Researcher: The target is a HEPN domain-containing protein and the binder is a nanobody, each numbered sequentially along its chain.

Target: MRTRDVDIHKAVDYLKRAEECKNAMYRSCDEREWNASVINAVHCAIAAADAFCIWKLGIRHAGERHEDAVRLFSQTAPEDDSIRKASKHLMELLNIKSESEYGENLMKEKNAILATKHAERLFDFVQNKILK

Starting nanobody: EVQLVESGGGLVQPGGSLRLSCAASGYTSGISFMGWYRQAPGKGREFVAAIFWDGWLLYADSVKGRFTISRDNSKNTVYLQMNSLRAEDTAVYYCAALKSSGDDPRYWGQGTQVTVSS

Predicted complex (target, then binder):
Amino acid sequence: MRTRDVDIHKAVDYLKRAEECKNAMYRSCDEREWNASVINAVHCAIAAADAFCIWKLGIRHAGERHEDAVRLFSQTAPEDDSIRKASKHLMELLNIKSESEYGENLMKEKNAILATKHAERLFDFVQNKILK
Amino acid sequence: EVQLVESGGGLVQPGGSLRLSCAASGYTSGISFMGWYRQAPGKGREFVAAIFWDGWLLYADSVKGRFTISRDNSKNTVYLQMNSLRAEDTAVYYCAALKSSGDDPRYWGQGTQVTVSS
Repeated sequence: MRTRDVDIHKAVDYLKRAEECKNAMYRSCDEREWNASVINAVHCAIAAADAFCIWKLGIRHAGERHEDAVRLFSQTAPEDDSIRKASKHLMELLNIKSESEYGENLMKEKNAILATKHAERLFDFVQNKILK
Repeated sequence: EVQLVESGGGLVQPGGSLRLSCAASGYTSGISFMGWYRQAPGKGREFVAAIFWDGWLLYADSVKGRFTISRDNSKNTVYLQMNSLRAEDTAVYYCAALKSSGDDPRYWGQGTQVTVSS
């Protein structure tokens, strides 16, 4: 698995990036732009996961395999039920990323609603851990 | 609380070997991660290698193939075998640990100096 060292102080910068993506996710959803909402939900999730890994380990996932990114995130606290649930949200969004970028079909309202719920829950988990 | 104590640092010629040890004591149940970081003068602390509680091993690209991390669970001790040492490996090496709950801060040892010089 490929990783990148990141100064732990940068975790809040990654969290800010995640928050900006979350806000764009909501605006896109409000405008019924389902594809854009899903893309921003995925970007929110990636930035939030990176923020958490940086905060806990001083590294982030830098490879191409989604399974490795989820494994790095979940292994920071493997017996914590909250991180187990957050890891599932992350995996779901990373799977959606593959479909939204390379799939033949447009995303629909139900896809955007589901992606928004996953991104919100992951972001809230990470924000609460870092800013606590 | 968890206390971490490193040992095994020293001066070695390029191409040589050293073995670092990190012994954990105190409330060691629930450690999910033990690993090594290093810091050269004037540089940020960087990740070297780690072993997770399920046996998963992770190495920085710069040390893959030269360094091996291992664990002795009966002694709560993690080892870093460093082979084919280079001048750029010169640093203070720190042991670090995480608890499985995720609520504790990352625990650090005091550091041990490794110097690779011809």

How does the starting design sit?

Modeller: Every structure and outcome here is a model prediction, with nothing measured by experiment. The nanobody's Phe33 in CDR1, Tyr37 in the framework and Arg106 in CDR3 gather around the target's helical Leu57. Framework Phe47 makes a backbone hydrogen bond to the target's Asp5 and rests on its Ile59. CDR2 lies against the target helix bearing Arg71, Leu72 and Gln75, while CDR3 reaches the loop from Pro78 to Asp80. This design is our initial template, the best so far, against which a step is judged.

Researcher: The first step puts serine in place of Lys99 and aspartate in place of Ser101. These CDR3 residues only graze the target, Lys99 at Thr76 and Ser101 at Ala77 and Asp80. Is that a help, a hindrance or neither for binding?

Modeller: A large hindrance, the prediction says. Both new residues remain peripheral. The binder's Leu98 gains packing on the target's Lys56, but its Ser100 loses a hydrogen bond to Glu79. Removing a positive charge and adding a negative one near an acidic target loop may be the trouble.

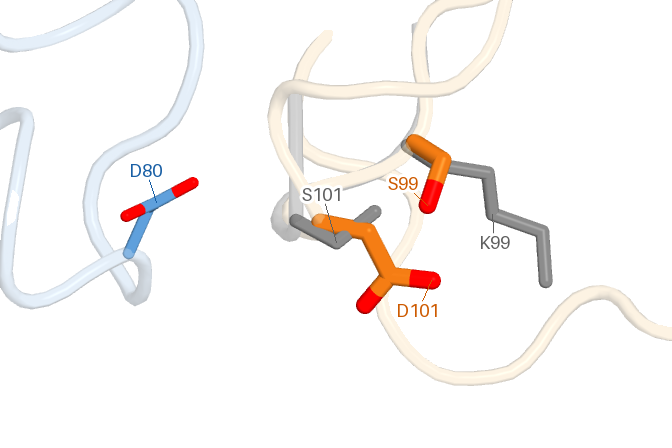
Aspartate in place of Ser101 and serine in place of Lys99 near the target's Asp80, with old side chains gray, new ones orange and target residues blue. In every panel, a dashed line is a polar contact in that particular model; the text goes by what most predictions agree on, which may be fewer bonds.

Researcher: Take glutamine in place of Ser32 and glutamate in place of Trp56. Ser32, in CDR1, rests on the target's Pro78, and Trp56, in CDR2, covers its Met1, Arg71, Leu72 and Gln75. Does the target get a stronger partner?

Modeller: No, a far weaker one is predicted. No reliable complex emerges, so there are no new contacts to read. Glutamate could in principle pair with Arg71, but it may cover that largely greasy patch poorly, and glutamine may crowd Pro78.

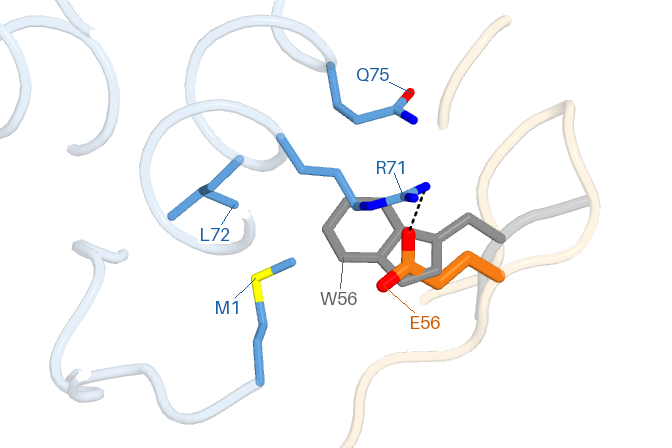
Glutamate in place of Trp56, with the target's Met1, Arg71, Leu72 and Gln75.

Researcher: Suppose phenylalanine goes in place of Trp56, on that same patch, with aspartate in place of Ser101, which skims the target's Ala77 and Asp80. Would that raise or lower binding?

Modeller: Lower it, most likely. Phe56 keeps the target's Met1 and Arg71 but lets go of Leu72 and Gln75, and Asp101 sits near the like-charged Asp80. The binder also loses Asp54's salt bridge to Arg71 and Arg106's hydrogen bond to the Leu57 backbone. Charge repulsion is plausible, though either mutation could be responsible.

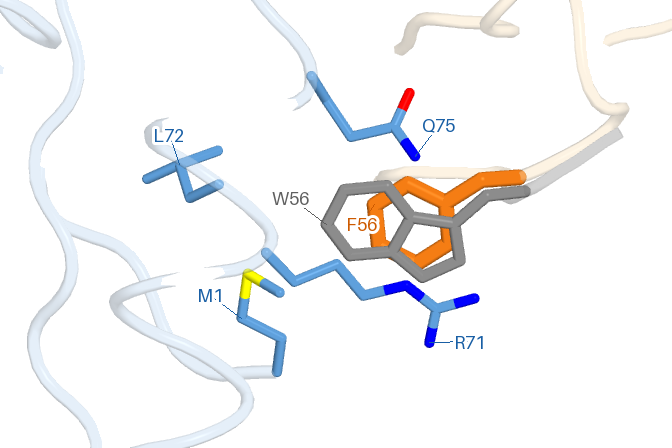
Phenylalanine in place of Trp56, with the target's Met1, Arg71, Leu72 and Gln75.

Researcher: Now leucine goes in place of both Phe52 and Asp54 in CDR2. Phe52 leans on the target's Gln75, while Asp54 hydrogen-bonds to it and forms a salt bridge with Arg71. What is your verdict?

Modeller: A severe hindrance, as modelled, and the binder's placement becomes uncertain. Leucine can supply neither of Asp54's polar interactions, which suggests a cause, but the loss of Phe52's flat ring may matter too.

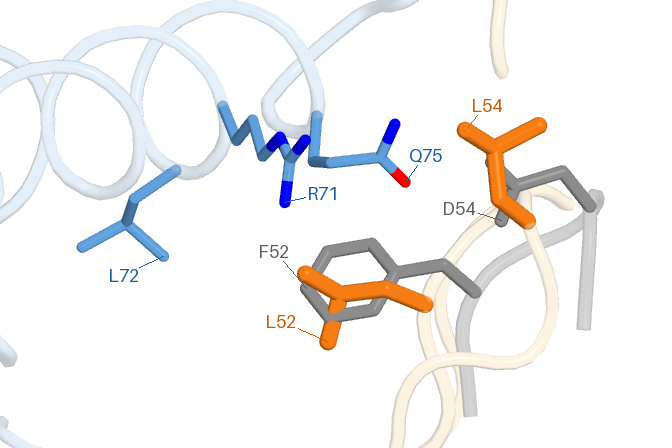
Leucine in place of Asp54 and Phe52, with the target's Arg71, Leu72 and Gln75.

Researcher: In CDR3, consider aspartate in place of Ser100 and phenylalanine in place of Asp104. Ser100 lies against the target's Pro78 and Glu79, hydrogen-bonding to the latter, and Asp104 just brushes its Lys56. Is this a stronger partner than the template?

Modeller: No, it is expected to be much weaker, with no dependable binding arrangement. Aspartate would set a negative charge beside Glu79, where serine offers a hydroxyl. Phenylalanine also removes a charge that may complement Lys56.

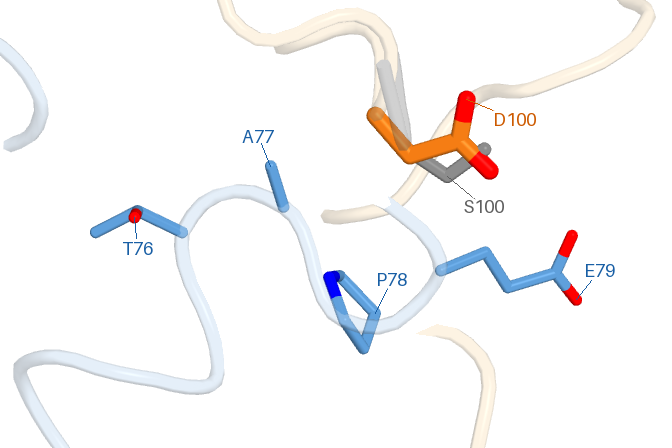
Aspartate in place of Ser100, with the target's Thr76, Ala77, Pro78 and Glu79.

Researcher: What about histidine in place of Phe33 and phenylalanine in place of Leu98? Phe33 presses on the target's Leu57, and Leu98, in CDR3, lightly touches Lys56, Leu57 and Thr76. Would binding rise or fall?

Modeller: It would probably fall sharply, and the prediction cannot place the binder with confidence. Histidine is a more polar neighbour for Leu57, and a rigid ring at 98 might crowd the same area.

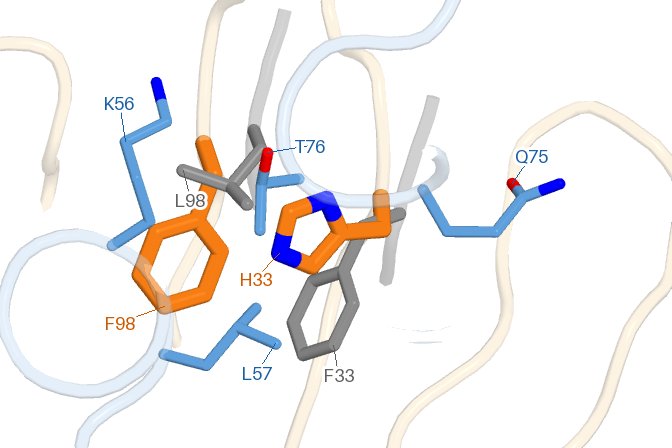
Histidine in place of Phe33 and phenylalanine in place of Leu98, with the target's Lys56, Leu57, Gln75 and Thr76.

Researcher: Another step has leucine in place of Ser32, which meets the target's Pro78, and lysine in place of Arg106. That arginine lies on the target's Leu57 and hydrogen-bonds to the backbone of Lys56 and Leu57. Help or hindrance?

Modeller: A major predicted hindrance, leaving no trustworthy pose. Lysine keeps the charge but lacks arginine's broad, flat group of hydrogen-bond donors, which may be what that backbone needs. Leucine could also be too bulky at 32.

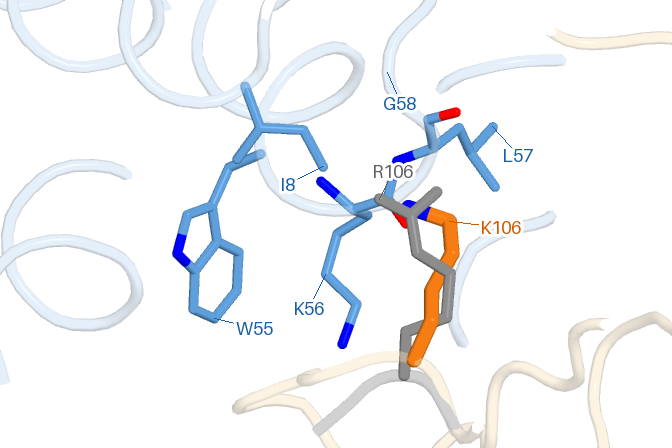
Lysine in place of Arg106, overlaid on the template's pose, with the target's Ile8, Trp55, Lys56, Leu57 and Gly58.

Researcher: Try tyrosine in place of Phe52, which rests on the target's Gln75, and serine in place of Arg106, which holds the backbone of Lys56 and Leu57. Does that make a stronger partner?

Modeller: No, a much weaker one by prediction, without a settled complex. Serine is probably too short to bridge to that backbone, and tyrosine's added hydroxyl may not fit. Their effects cannot be separated.

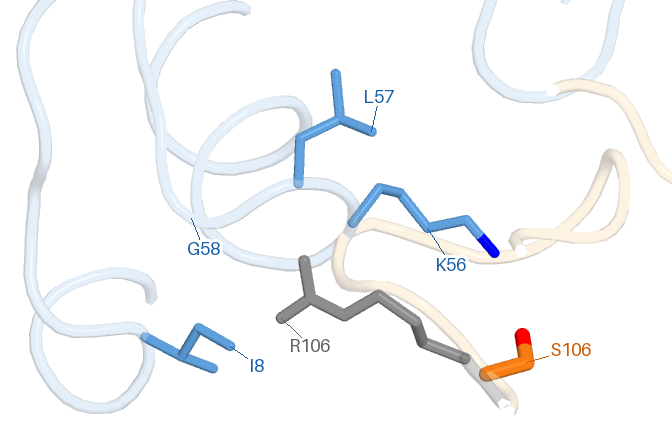
Serine in place of Arg106, overlaid on the template's pose, with the target's Ile8, Lys56, Leu57 and Gly58.

Researcher: In CDR2, asparagine goes in place of Trp56 and phenylalanine in place of Leu58. Trp56 spans the target's Met1, Arg71, Leu72 and Gln75, and Leu58 touches its Met1 and Thr3. Would you expect binding to go up or down?

Modeller: Down a long way, most likely, and no convincing pose is found. A small polar amide seems a poor cover for Met1 and the hydrocarbon stem of Arg71, while phenylalanine may not fit Leu58's space.

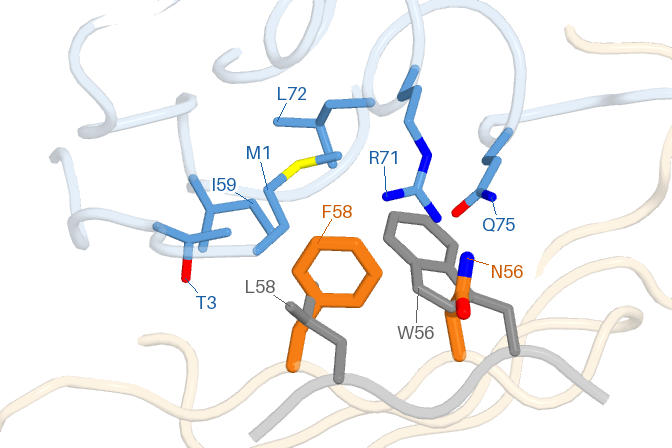
Phenylalanine in place of Leu58 and asparagine in place of Trp56, with the target's Met1, Thr3, Ile59, Arg71, Leu72 and Gln75.

Researcher: How do you judge tyrosine in place of Phe33, the ring on the target's Leu57, together with arginine in place of Trp56, the ring over its Met1, Arg71, Leu72 and Gln75?

Modeller: As a large hindrance to predicted binding, with the docking left unresolved. Arginine would face the target's own positive Arg71, and tyrosine would bring a hydroxyl into a hydrophobic contact. Either could account for it.

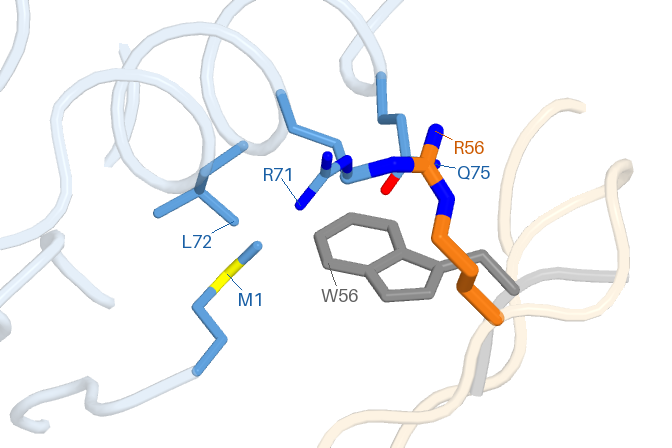
Arginine in place of Trp56, with the target's Met1, Arg71, Leu72 and Gln75.

Researcher: Consider alanine in place of Ser32, beside the target's Pro78, and serine in place of Asp104, at the edge of its Lys56. Is the target getting a stronger partner here?

Modeller: No, the computed result is a far weaker one, with no reliable placement. The old contacts are too modest to explain that. Serine's hydroxyl or aspartate's charge might help hold the binder's loops in shape.

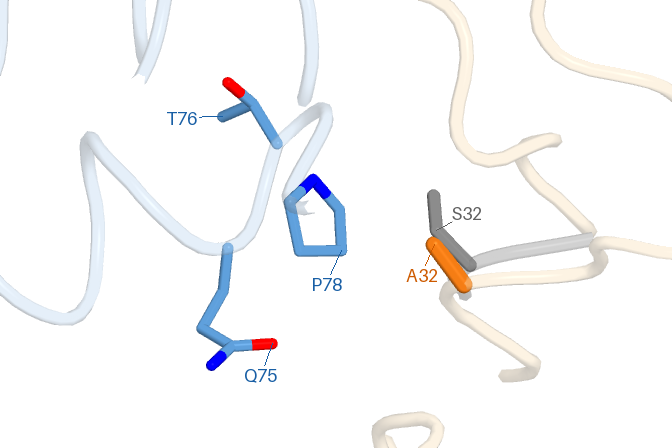
Alanine in place of Ser32, with the target's Gln75, Thr76 and Pro78.

Researcher: Take leucine in place of Lys99, which grazes the target's Thr76, and threonine in place of Ser101, which skims its Ala77 and Asp80. Would this raise or lower binding?

Modeller: Raise it, most likely, and this becomes the template. Leu99 still only grazes Thr76, and Thr101 adds a light touch on Glu79. Elsewhere, the binder's Ser32 gains a hydrogen bond to the Thr76 backbone, its Trp53 meets Glu79 and its Leu98 meets Lys56, although Asp54 loses a hydrogen bond to Gln75. The branched side chains may settle CDR3 without adding negative charge. Since Lys99 goes here too, losing its charge alone seems unlikely to explain the first step.

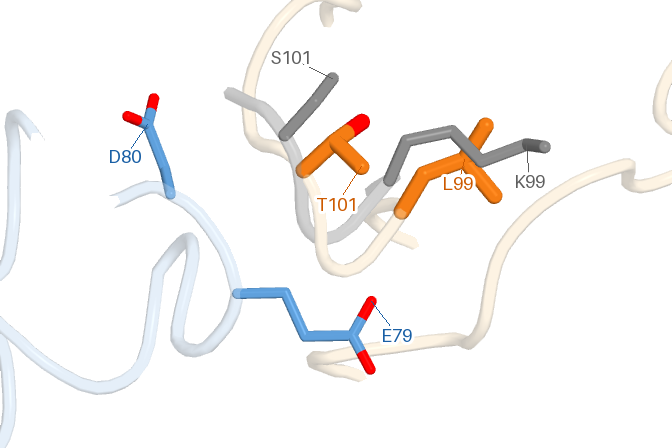
Threonine in place of Ser101 and leucine in place of Lys99, with the target's Glu79 and Asp80.

Researcher: With Leu99 and Thr101 carried forward, leucine goes in place of both Ile31 and Trp56. Ile31, in CDR1, has no steady contact with the target, and Trp56 now lies on its Met1, Arg71 and Leu72. Help, hindrance or neither?

Modeller: A predicted help, so both mutations join the template. Leu31 still makes no lasting contact, and Leu56 keeps Met1 and Arg71 while releasing Leu72. The binder's Trp53 gains a backbone hydrogen bond to Gln75, and Thr101 now nestles against Asp80 and hydrogen-bonds to it. Its Asp103 no longer sits close to Asp80, though Leu98's packing on Leu57 and Gly102's hydrogen bond to Lys56 are lost.

A compact hydrophobic side chain at 56 may let the neighbouring loops seat better. Phenylalanine made the same contacts in a weaker design, but it came with Asp101, and Leu31 could be contributing here.

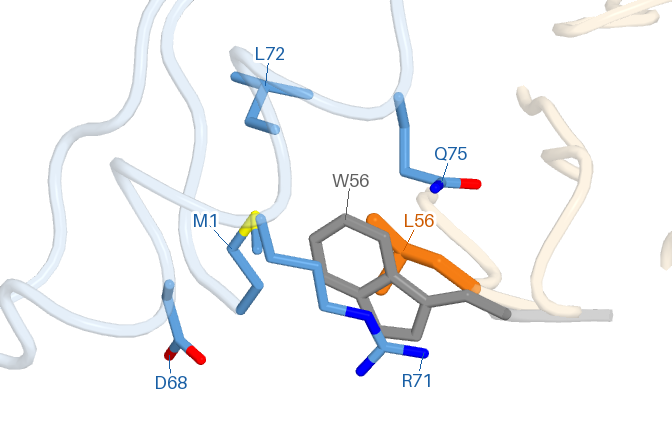
Leucine in place of Trp56, with the target's Met1, Asp68, Arg71, Leu72 and Gln75.

Researcher: On that template, try histidine in place of Phe33, against the target's Leu57, and methionine in place of Asp54. Asp54 pairs with the target's Arg71, rests on Gln75 and makes a backbone hydrogen bond with it. Is this a stronger partner?

Modeller: No, a far weaker one is expected, and no firm pose results. Methionine, like leucine earlier, cannot form the salt bridge, and histidine again makes Leu57's neighbour more polar. Neither is tested alone.

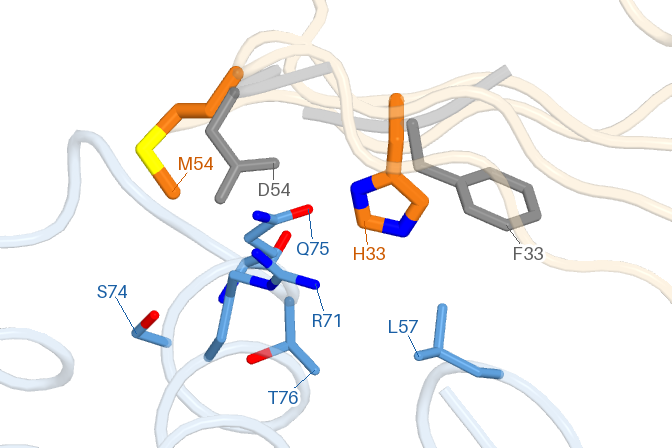
Methionine in place of Asp54 and histidine in place of Phe33, with the target's Leu57, Arg71, Ser74, Gln75 and Thr76.

Researcher: What about asparagine in place of Leu98 and aspartate in place of Ser100? Leu98 sits against the target's Lys56, and Ser100 lies along Pro78 and Glu79, with hydrogen bonds to Glu79 that include one between backbones. Would binding rise or fall?

Modeller: Fall steeply, in all likelihood, with the complex no longer well defined. Asp100 would again face the negative Glu79, and asparagine would probably give up the nonpolar contact with Lys56.

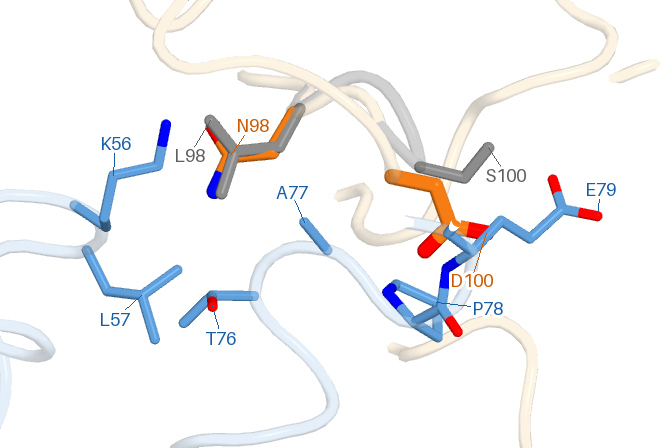
Aspartate in place of Ser100 and asparagine in place of Leu98, overlaid on the template's pose, with the target's Lys56, Leu57, Thr76, Ala77, Pro78 and Glu79.

Researcher: Which design is best overall?

Modeller: The template carrying Leu31, Leu56, Leu99 and Thr101. It is predicted to bind far better than the start, with a confidently modelled interface.

Final nanobody: EVQLVESGGGLVQPGGSLRLSCAASGYTSGLSFMGWYRQAPGKGREFVAAIFWDGLLLYADSVKGRFTISRDNSKNTVYLQMNSLRAEDTAVYYCAALLSTGDDPRYWGQGTQVTVSS

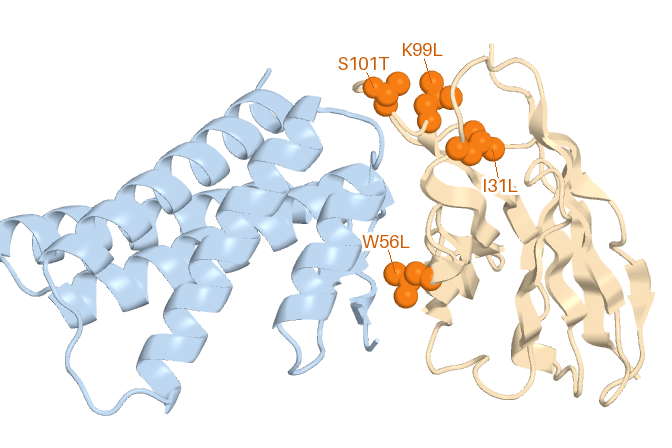
The whole final complex, with the target pale blue, the binder pale orange and side chains that differ from the start as orange spheres.

Researcher: So what does this target want from a binder?

Modeller: The predictions favor surrounding the target's Leu57 with the binder's Phe33 and Phe52, while Tyr37 and Arg106 hydrogen-bond to the backbone there and Leu98 rests on Lys56. They favor aspartate at binder position 54 to pair with Arg71, and hydrophobic side chains at 56 and 58 over Met1, with leucine sufficient at both. Along the target's stretch from Thr76 to Asp80, they favor small hydroxyl-bearing residues, namely Ser32, Ser100 and Thr101, supported by Trp53. The binder's Asp103 suits the target's Lys129 and Lys132, forming salt bridges with them.

They disfavor negative charge at binder positions 100 and 101, polar or charged residues at 56, more polar rings at 33, and giving up Ser32, Asp54, Asp104 or Arg106. Because the mutations all come in pairs, each preference at a single position remains an inference.